The target is a bacterial Rrf2 family transcriptional regulator, its residues written without a prefix: MKVSTKGRYGLRIMVELAVHHGSGPVQVTTIAQNQQLPGKYIHVLVGGLKAAGLVTAVRGPNGGIELAREPRSITPLDVVEALEGRISAADCTLDPALCGRAADCVTRDVWCELAAAMETALRRHTLADLAERIKAGGGAAYVI

The starting antibody Fv, numbered sequentially along its heavy (H:) and light (L:) chains, is: VH: EVQLQQSGTVLARPGASVKMSCEASGYNVTKYPMHWVKQRPGQGLEWIGAISIKSGRASYIQKFKGKAKLTAVTSTTSVYMELSSLTNEDSAVYYCTLRPGETGDTYWGQGTLVTVSA VL: EIVLTQSPVTLSVTPGDSVSLSCRASRDVEIFLHWFQQTSHESPRLLIKYTDDLASGIPSRFSGSGSGTDFTLSINSVETEDFGMYFCQQYDDESVTFGGGTKLEIK

Here is the predicted structure of the unmutated complex.
């Protein structure tokens, strides 16, 4: 089970915003350059992040995108769920009453355990933690 | 404008190693990873791996782990690729490529021809 | 581990014809599909990035379309300089893969 491209790039964008937190909005063109993404894809991701209350858009020539709340209050789980939906896959949410075979019900537990492990991992750190690690490592010399 | 200048043609024997270079010039070329691509005569393109010029960190597709080694020199903005334990299958043109985020365009070096023969 | 399958392998046309080249991905690659042209004895050059975004300096007779697993490069009114090889490329933060190519040749 993998986080899709939307989740991966969404997290990179959110970490970039966390690195610049307090220095004003980050322009979409800057995000596009740093993440090597087209503006149209960034607008889609920002739409999802904004709907989830994770970012705000600032209009005007000095505008851009910024975090809607403190980086220490946002986890990678928040970002992934905003863009991918809940990690509990359809297999994990399978209704036991609809199991045609005992194996289908038993294997559901495996997928639920995987989903829980993913949530735990994605909740372990905050965007503030990730931004600090990037700053300590000399900045984002490569595309994040 | 970004330009990538690669080293010249290499003739090698089976079992040997070769090292080739790619020198980048232009605005912000160290900000983005340098990629390497193989093209055998009359065939398609095959991605080998990439390296950050700034950090020296490299990644490779599984097929080329142990075959290719990428290194970088930040002061000259150069990347080197060493191919080891050469066989006839390694005879190809090798390209370096760079995609700066400022334009989103991809720039290619002119290619380095490697010929492996007894 | 994405496989890109290009078709046709070879396409023979007369200058002035309009053509379409196909690239199919073994799994959903979203918009992360790019097109390159390689004329004889030269390095490849970028034509289309992110499915349908025309690269700098590329004539408007080139266009891209598609999504997910099925992608098309279109050339409206082929010119003599357009003959050569065309490759699709999947490229995102996880992987890079090329298709096998389509040869566009003069009839």

Every structure and binding outcome here comes from computation, not experiment.

Q: Answer with up, down, or flat: how does the L:F32P variant affect predicted binding?

A: Down, sharply. In the starting design, L:F32 of CDR-L1 rests against target T5, Y9, L37 and Y41. With proline, no reliable complex can be modelled. Proline probably cannot fill this largely hydrophobic patch, and it may also distort the loop. The starting design remains the running best.

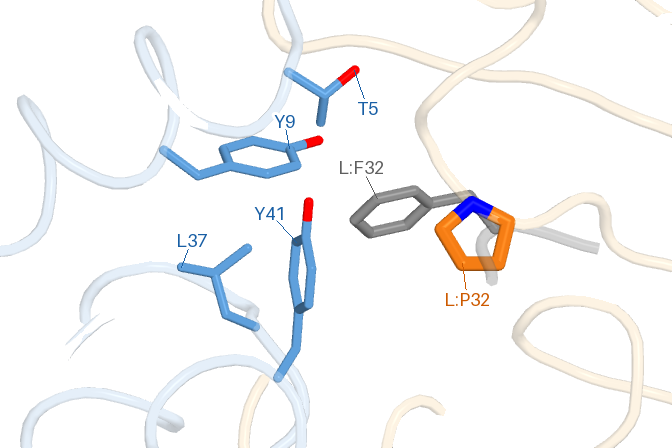
L:F32P near target T5, Y9, L37 and Y41, with the old side chain gray, the new one orange and target residues blue. Each close-up shows one of several predicted models, with close polar atoms joined by dashes; some don't hold up in repeat predictions, and the text doesn't count them.

Q: Up, down, or flat: predicted binding after L:Y50G?

A: Down, by a wide margin. L:Y50 in CDR-L2 lies against P38 and hydrogen-bonds to the Q36 backbone. Glycine has no side chain for either job, which likely explains why the variant finds no convincing placement on the target. Tyrosine stays.

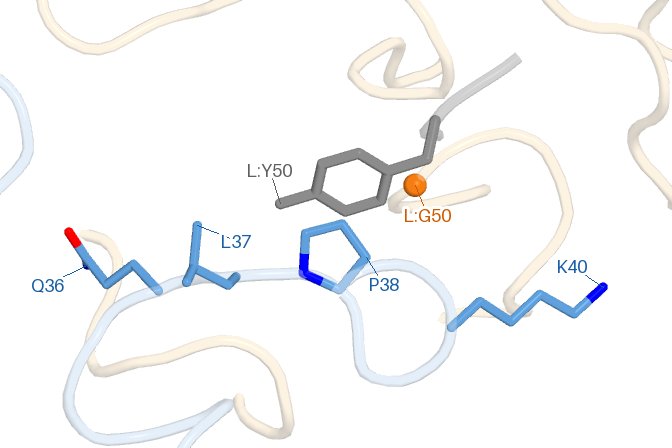
L:Y50G beside target Q36, L37, P38 and K40.

Q: Identify the impact of L:S95G on the predicted binding strength of this binder.

A: Predicted binding strength is essentially unaffected. Neither serine nor glycine at this CDR-L3 position keeps a contact with the target. Elsewhere, H:Y32 gains a hydrogen bond to the Q33 backbone and H:P33 meets I144, to no clear benefit. The replacement is not kept.

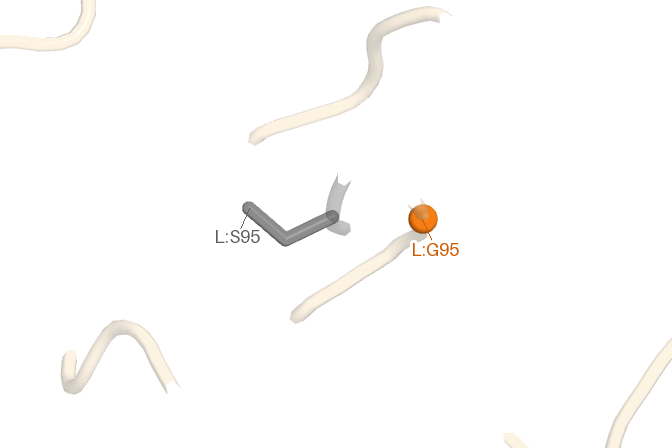
L:S95G, with no target residue close enough to draw.

Q: Would the binder be expected to bind better or worse after L:F32V?

A: Much worse, apparently. The ring's contacts with T5, Y9, L37 and Y41 give way to a complex too uncertain to interpret. Valine is hydrophobic but short, so, taken with the proline result, this suggests the patch needs the reach and broad face of a ring. L:F32 stays.

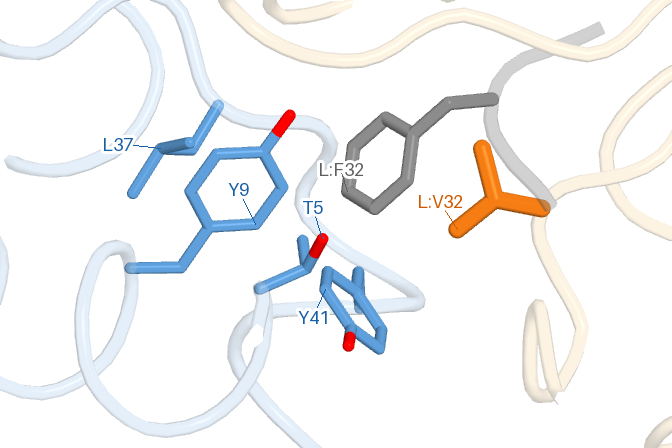
L:F32V among target T5, Y9, L37 and Y41.

Q: Answer with up, down, or flat: how does H:K31Q+L:D93V+L:E94Q affect predicted binding?

A: Down, steeply. H:K31 in CDR-H1 hydrogen-bonds to N34. In CDR-L3, L:D93 forms salt bridges with R8 and R12 and a backbone hydrogen bond to Y9, while L:E94 pairs with K2 and R8. The variant yields no trustworthy complex. Removing neighboring acids from a basic surface is a plausible cause, but no single replacement can be blamed, and none is kept.

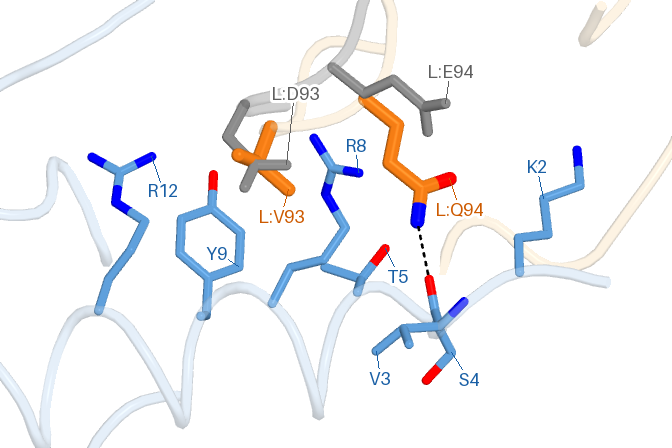
L:D93V and L:E94Q facing target K2, R8, Y9 and R12.

Q: Up, down, or flat: predicted binding after H:S52D?

A: Down. This CDR-H2 position has no lasting contact with the target as either serine or aspartate, so the contacts do not explain the drop. The starting design is still the running best.

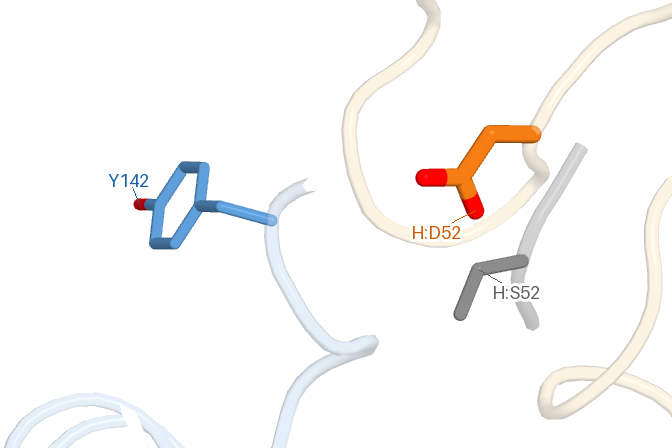
H:S52D near target Y142.

Q: Identify the impact of H:P100R on the predicted binding strength of this binder.

A: Predicted binding strength increases greatly. Neither residue at this CDR-H3 position holds onto the target, but the surroundings shift. H:K31 and L:E30 gain hydrogen bonds to the backbones of Q33 and K6, respectively, and H:E102 meets A32. H:R99 and L:Y50 lose their hydrogen bonds to Q36, and L:I31 leaves P38. Removing proline may let the loop settle differently, though the contacts give no direct explanation. This variant becomes the running best.

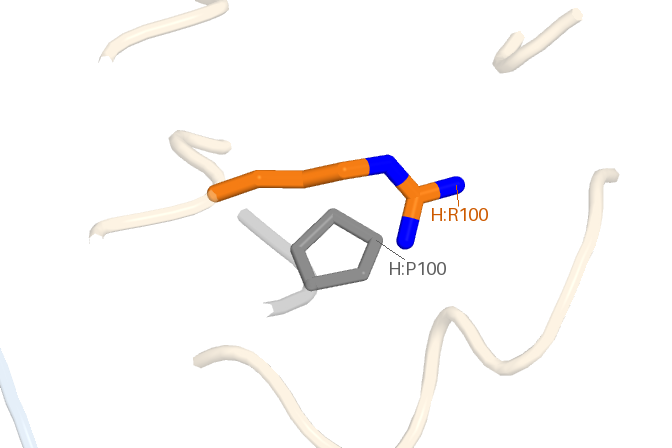
H:P100R, with no target residue within drawing range.

Q: Would the binder be expected to bind better or worse after H:P33N+L:Y91H+L:E94Q?

A: Better. In CDR-H1, H:P33 lies against I144, whereas asparagine hydrogen-bonds to the backbone of Y142 and V143 and nestles against V143. Its amide seems well suited to the exposed backbone of the target's C-terminal tail. Nearby, H:W47 gains contact with I144 and H:S59 with V143.

L:91 in CDR-L3 stays clear of the target as either residue, and L:Q94 gives up the salt bridges to K2 and R8. The hold on the tail is a likely source of the gain, but this variant cannot divide the credit. All three replacements join H:P100R in the running best.

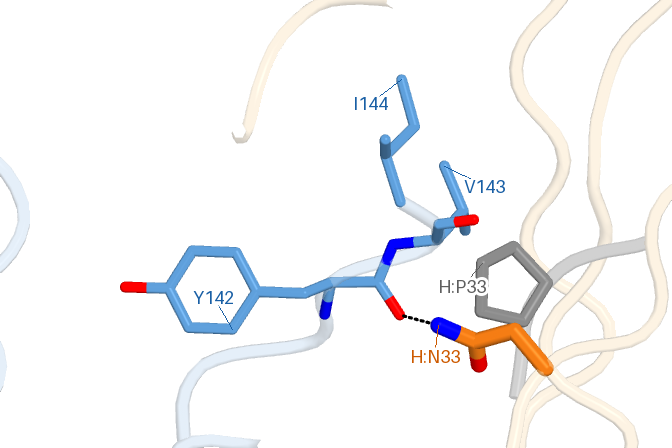
H:P33N alongside target Y142, V143 and I144.

Q: Answer with up, down, or flat: how does H:A58V+L:F32T+L:D93S affect predicted binding?

A: Down, heavily. L:F32 now spans Y9, L37 and Y41, but threonine reaches only Y9. Serine at L:93 trades the salt bridge to R8 for a hydrogen bond and loses the contacts with Y9. In CDR-H2, H:A58 grazes V143, while valine makes no lasting contact. The lost ring fits the earlier L:32 results, though the lost charge may matter too. The running best stands.

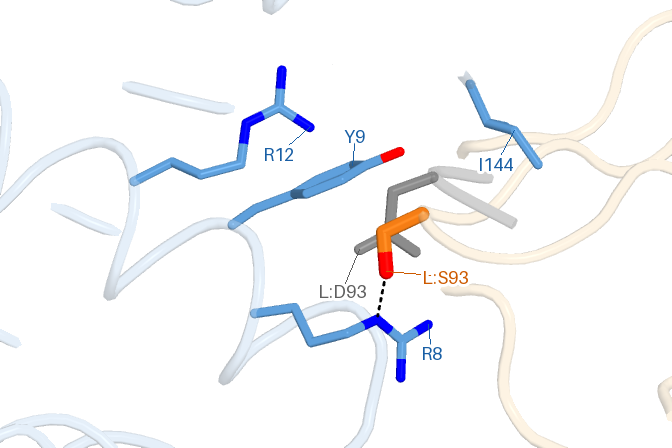
L:D93S near target R8, Y9, R12 and I144.

Q: Up, down, or flat: predicted binding after H:R57Y?

A: Flat. H:R57 in CDR-H2 only brushes A141 and V143, and tyrosine sits more fully against both. A ring suits these nonpolar side chains, yet the added contact brings no clear predicted gain. Arginine stays.

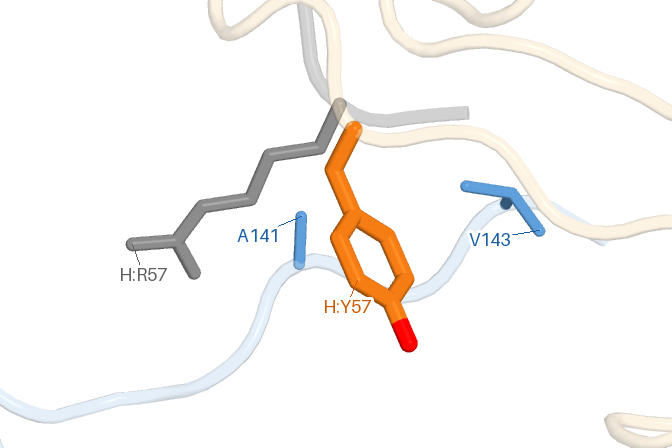
H:R57Y beside target A141 and V143.

Q: Identify the impact of H:S52R+H:G101I+L:D53E on the predicted binding strength of this binder.

A: Predicted binding strength decreases greatly. H:G101 in CDR-H3 makes a backbone hydrogen bond to Q36, which isoleucine exchanges for packing against Q36 and P38. H:52 goes from skimming V143 to skimming Q36 and Y142. In CDR-L2, L:E53 preserves the aspartate's salt bridge to K40.

Meanwhile, H:N33 and H:S59 lose their packing against V143, and H:W47 loses I144. The bulkier heavy-chain residues may dislodge the tail, though neither is tested alone here. The variant is dropped.

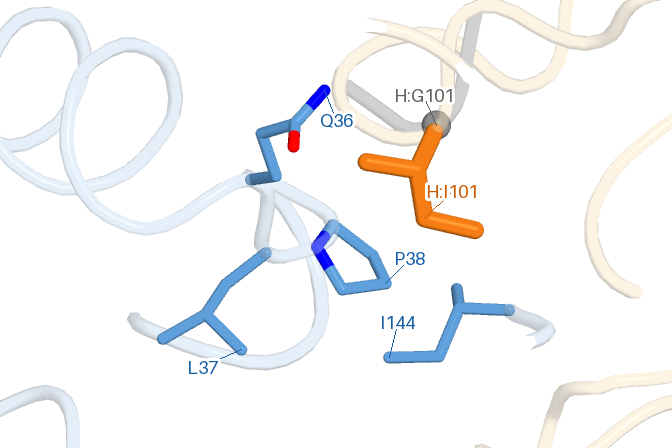
H:G101I near target Q36, L37, P38 and I144.

Q: Would the binder be expected to bind better or worse after L:Q94E?

A: Neither, it should be similar. Glutamine makes only glancing contact with R8 and I144, and glutamate restores the salt bridges to K2 and R8. These seem to add little, perhaps because water competes for the charges. The earlier gain therefore probably comes from H:P33N, L:Y91H or both. L:Q94 stays.

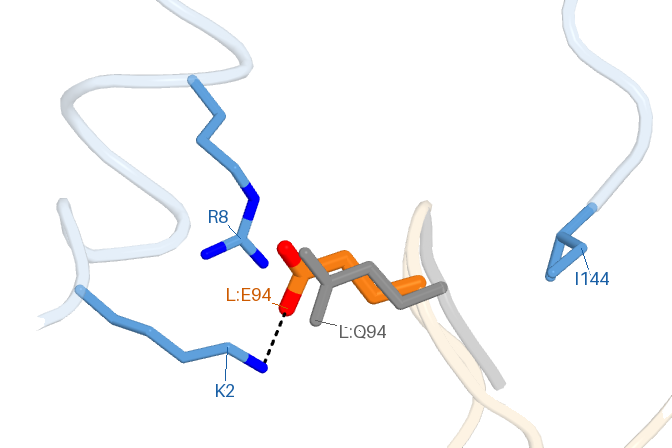
L:Q94E facing target K2, R8 and I144.

Q: Answer with up, down, or flat: how does the L:Q94A variant affect predicted binding?

A: Flat. Alanine, like glutamine, just brushes R8 and I144. Contacts elsewhere reshuffle, with L:F32 regaining T5 and H:E102 losing its hydrogen bond to Q36. Since acid, amide and methyl perform alike, this side chain appears to contribute little. The running best is unchanged.

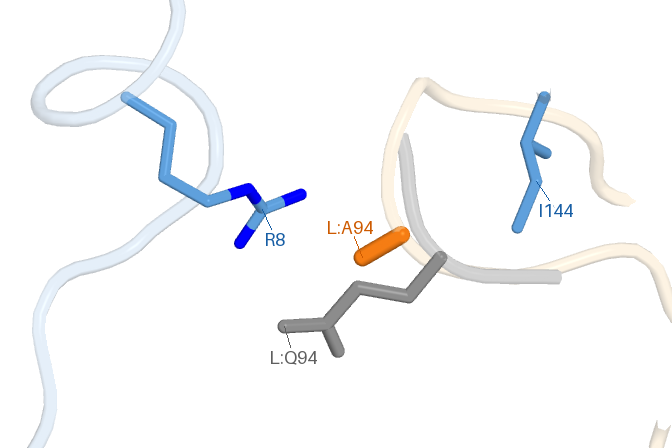
L:Q94A near target R8 and I144.

Q: Up, down, or flat: predicted binding after H:S55G+L:I31F+L:F32D?

A: Down. Aspartate at L:32 only grazes T5, Y9 and Y41, where phenylalanine sits firmly against Y9, L37 and Y41. Next door, L:I31 contacts K40 and Y41, but its replacement keeps only Y41. In CDR-H2, H:S55G removes a faint contact with A141. Putting a charge on a hydrophobic patch is the likeliest cost, although the replacements are not separated. None is kept.

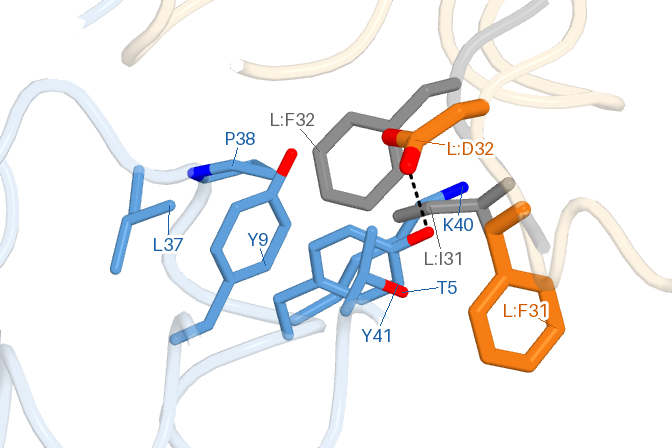
L:F32D and L:I31F near target T5, Y9, L37, K40 and Y41.

Q: Identify the impact of H:G101L on the predicted binding strength of this binder.

A: Predicted binding strength decreases. Leucine leans against Q36 but loses glycine's backbone hydrogen bond to it. H:E102 also loses its bond to Q36, H:N33 its bond to Y142, and H:S59 its contact with V143. New H:K31 contacts with Q33 and Q36 do not compensate. This lone replacement suggests that the loop needs glycine's small size or flexibility, and H:G101 stays.

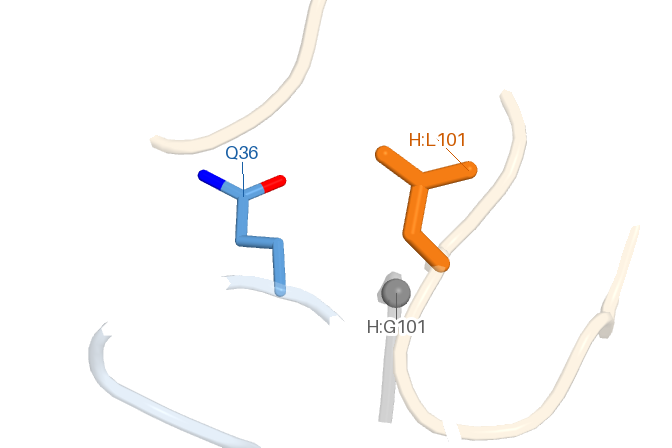
H:G101L beside target Q36.

Q: Would the binder be expected to bind better or worse after H:S52N+H:G101Y+L:D93Q?

A: Worse, apparently. Tyrosine at H:101 touches Q36, V143 and I144 and hydrogen-bonds to the I144 backbone, but glycine's bond to Q36 is gone. Glutamine at L:93 gives up R8 and Y9 for hydrogen bonds to R12, Q36 and I144 and contact with V143. H:52 loses its light touch on V143, and H:N33 loses its bond to Y142 and its packing against V143. The new contacts seem not to repay those displaced, though the blame cannot be assigned. The variant is set aside.

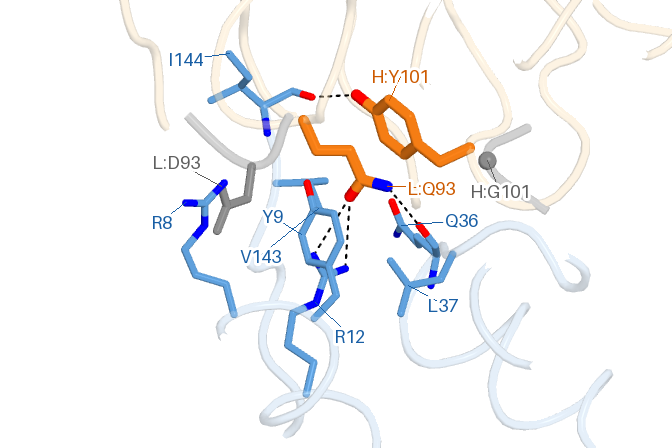
L:D93Q and H:G101Y among target R8, Y9, R12, Q36, V143 and I144.

The best design overall carries H:P33N+H:P100R+L:Y91H+L:E94Q, and its confidently modelled complex is predicted to bind far better than the start: VH: EVQLQQSGTVLARPGASVKMSCEASGYNVTKYNMHWVKQRPGQGLEWIGAISIKSGRASYIQKFKGKAKLTAVTSTTSVYMELSSLTNEDSAVYYCTLRRGETGDTYWGQGTLVTVSA VL: EIVLTQSPVTLSVTPGDSVSLSCRASRDVEIFLHWFQQTSHESPRLLIKYTDDLASGIPSRFSGSGSGTDFTLSINSVETEDFGMYFCQQHDDQSVTFGGGTKLEIK

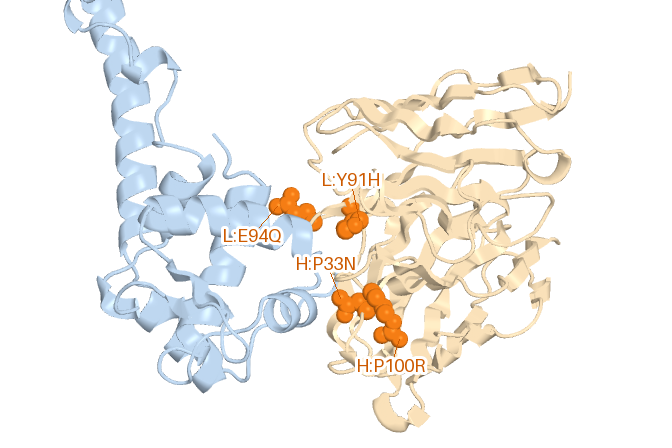
The whole final complex, with the target pale blue, the binder pale orange and side chains that differ from the start as orange spheres.

On the light chain, the predictions favor an aromatic ring at L:32 against Y9, L37 and Y41, and tyrosine at L:50 against P38. The best design also keeps aspartates at L:92 and L:93 for R8, and at L:52 and L:53 for K40. Every variant lacking L:D93 fares worse, though each carries other replacements. L:94 accepts glutamate, glutamine or alanine.

On the heavy chain, they favor glycine at H:101, whose backbone bonds to Q36, and arginine over proline at H:100, probably for an indirect reason. Asparagine at H:33, introduced together with L:H91, bonds to the tail's backbone while H:H35, H:W47, H:A50 and H:S59 cradle V143 and I144.

The predictions argue against small or charged residues at L:32, stripping the side chain from L:50, aspartate at H:52 and bulk at H:101, especially where added contacts come at the expense of the hold on Q36 and the tail.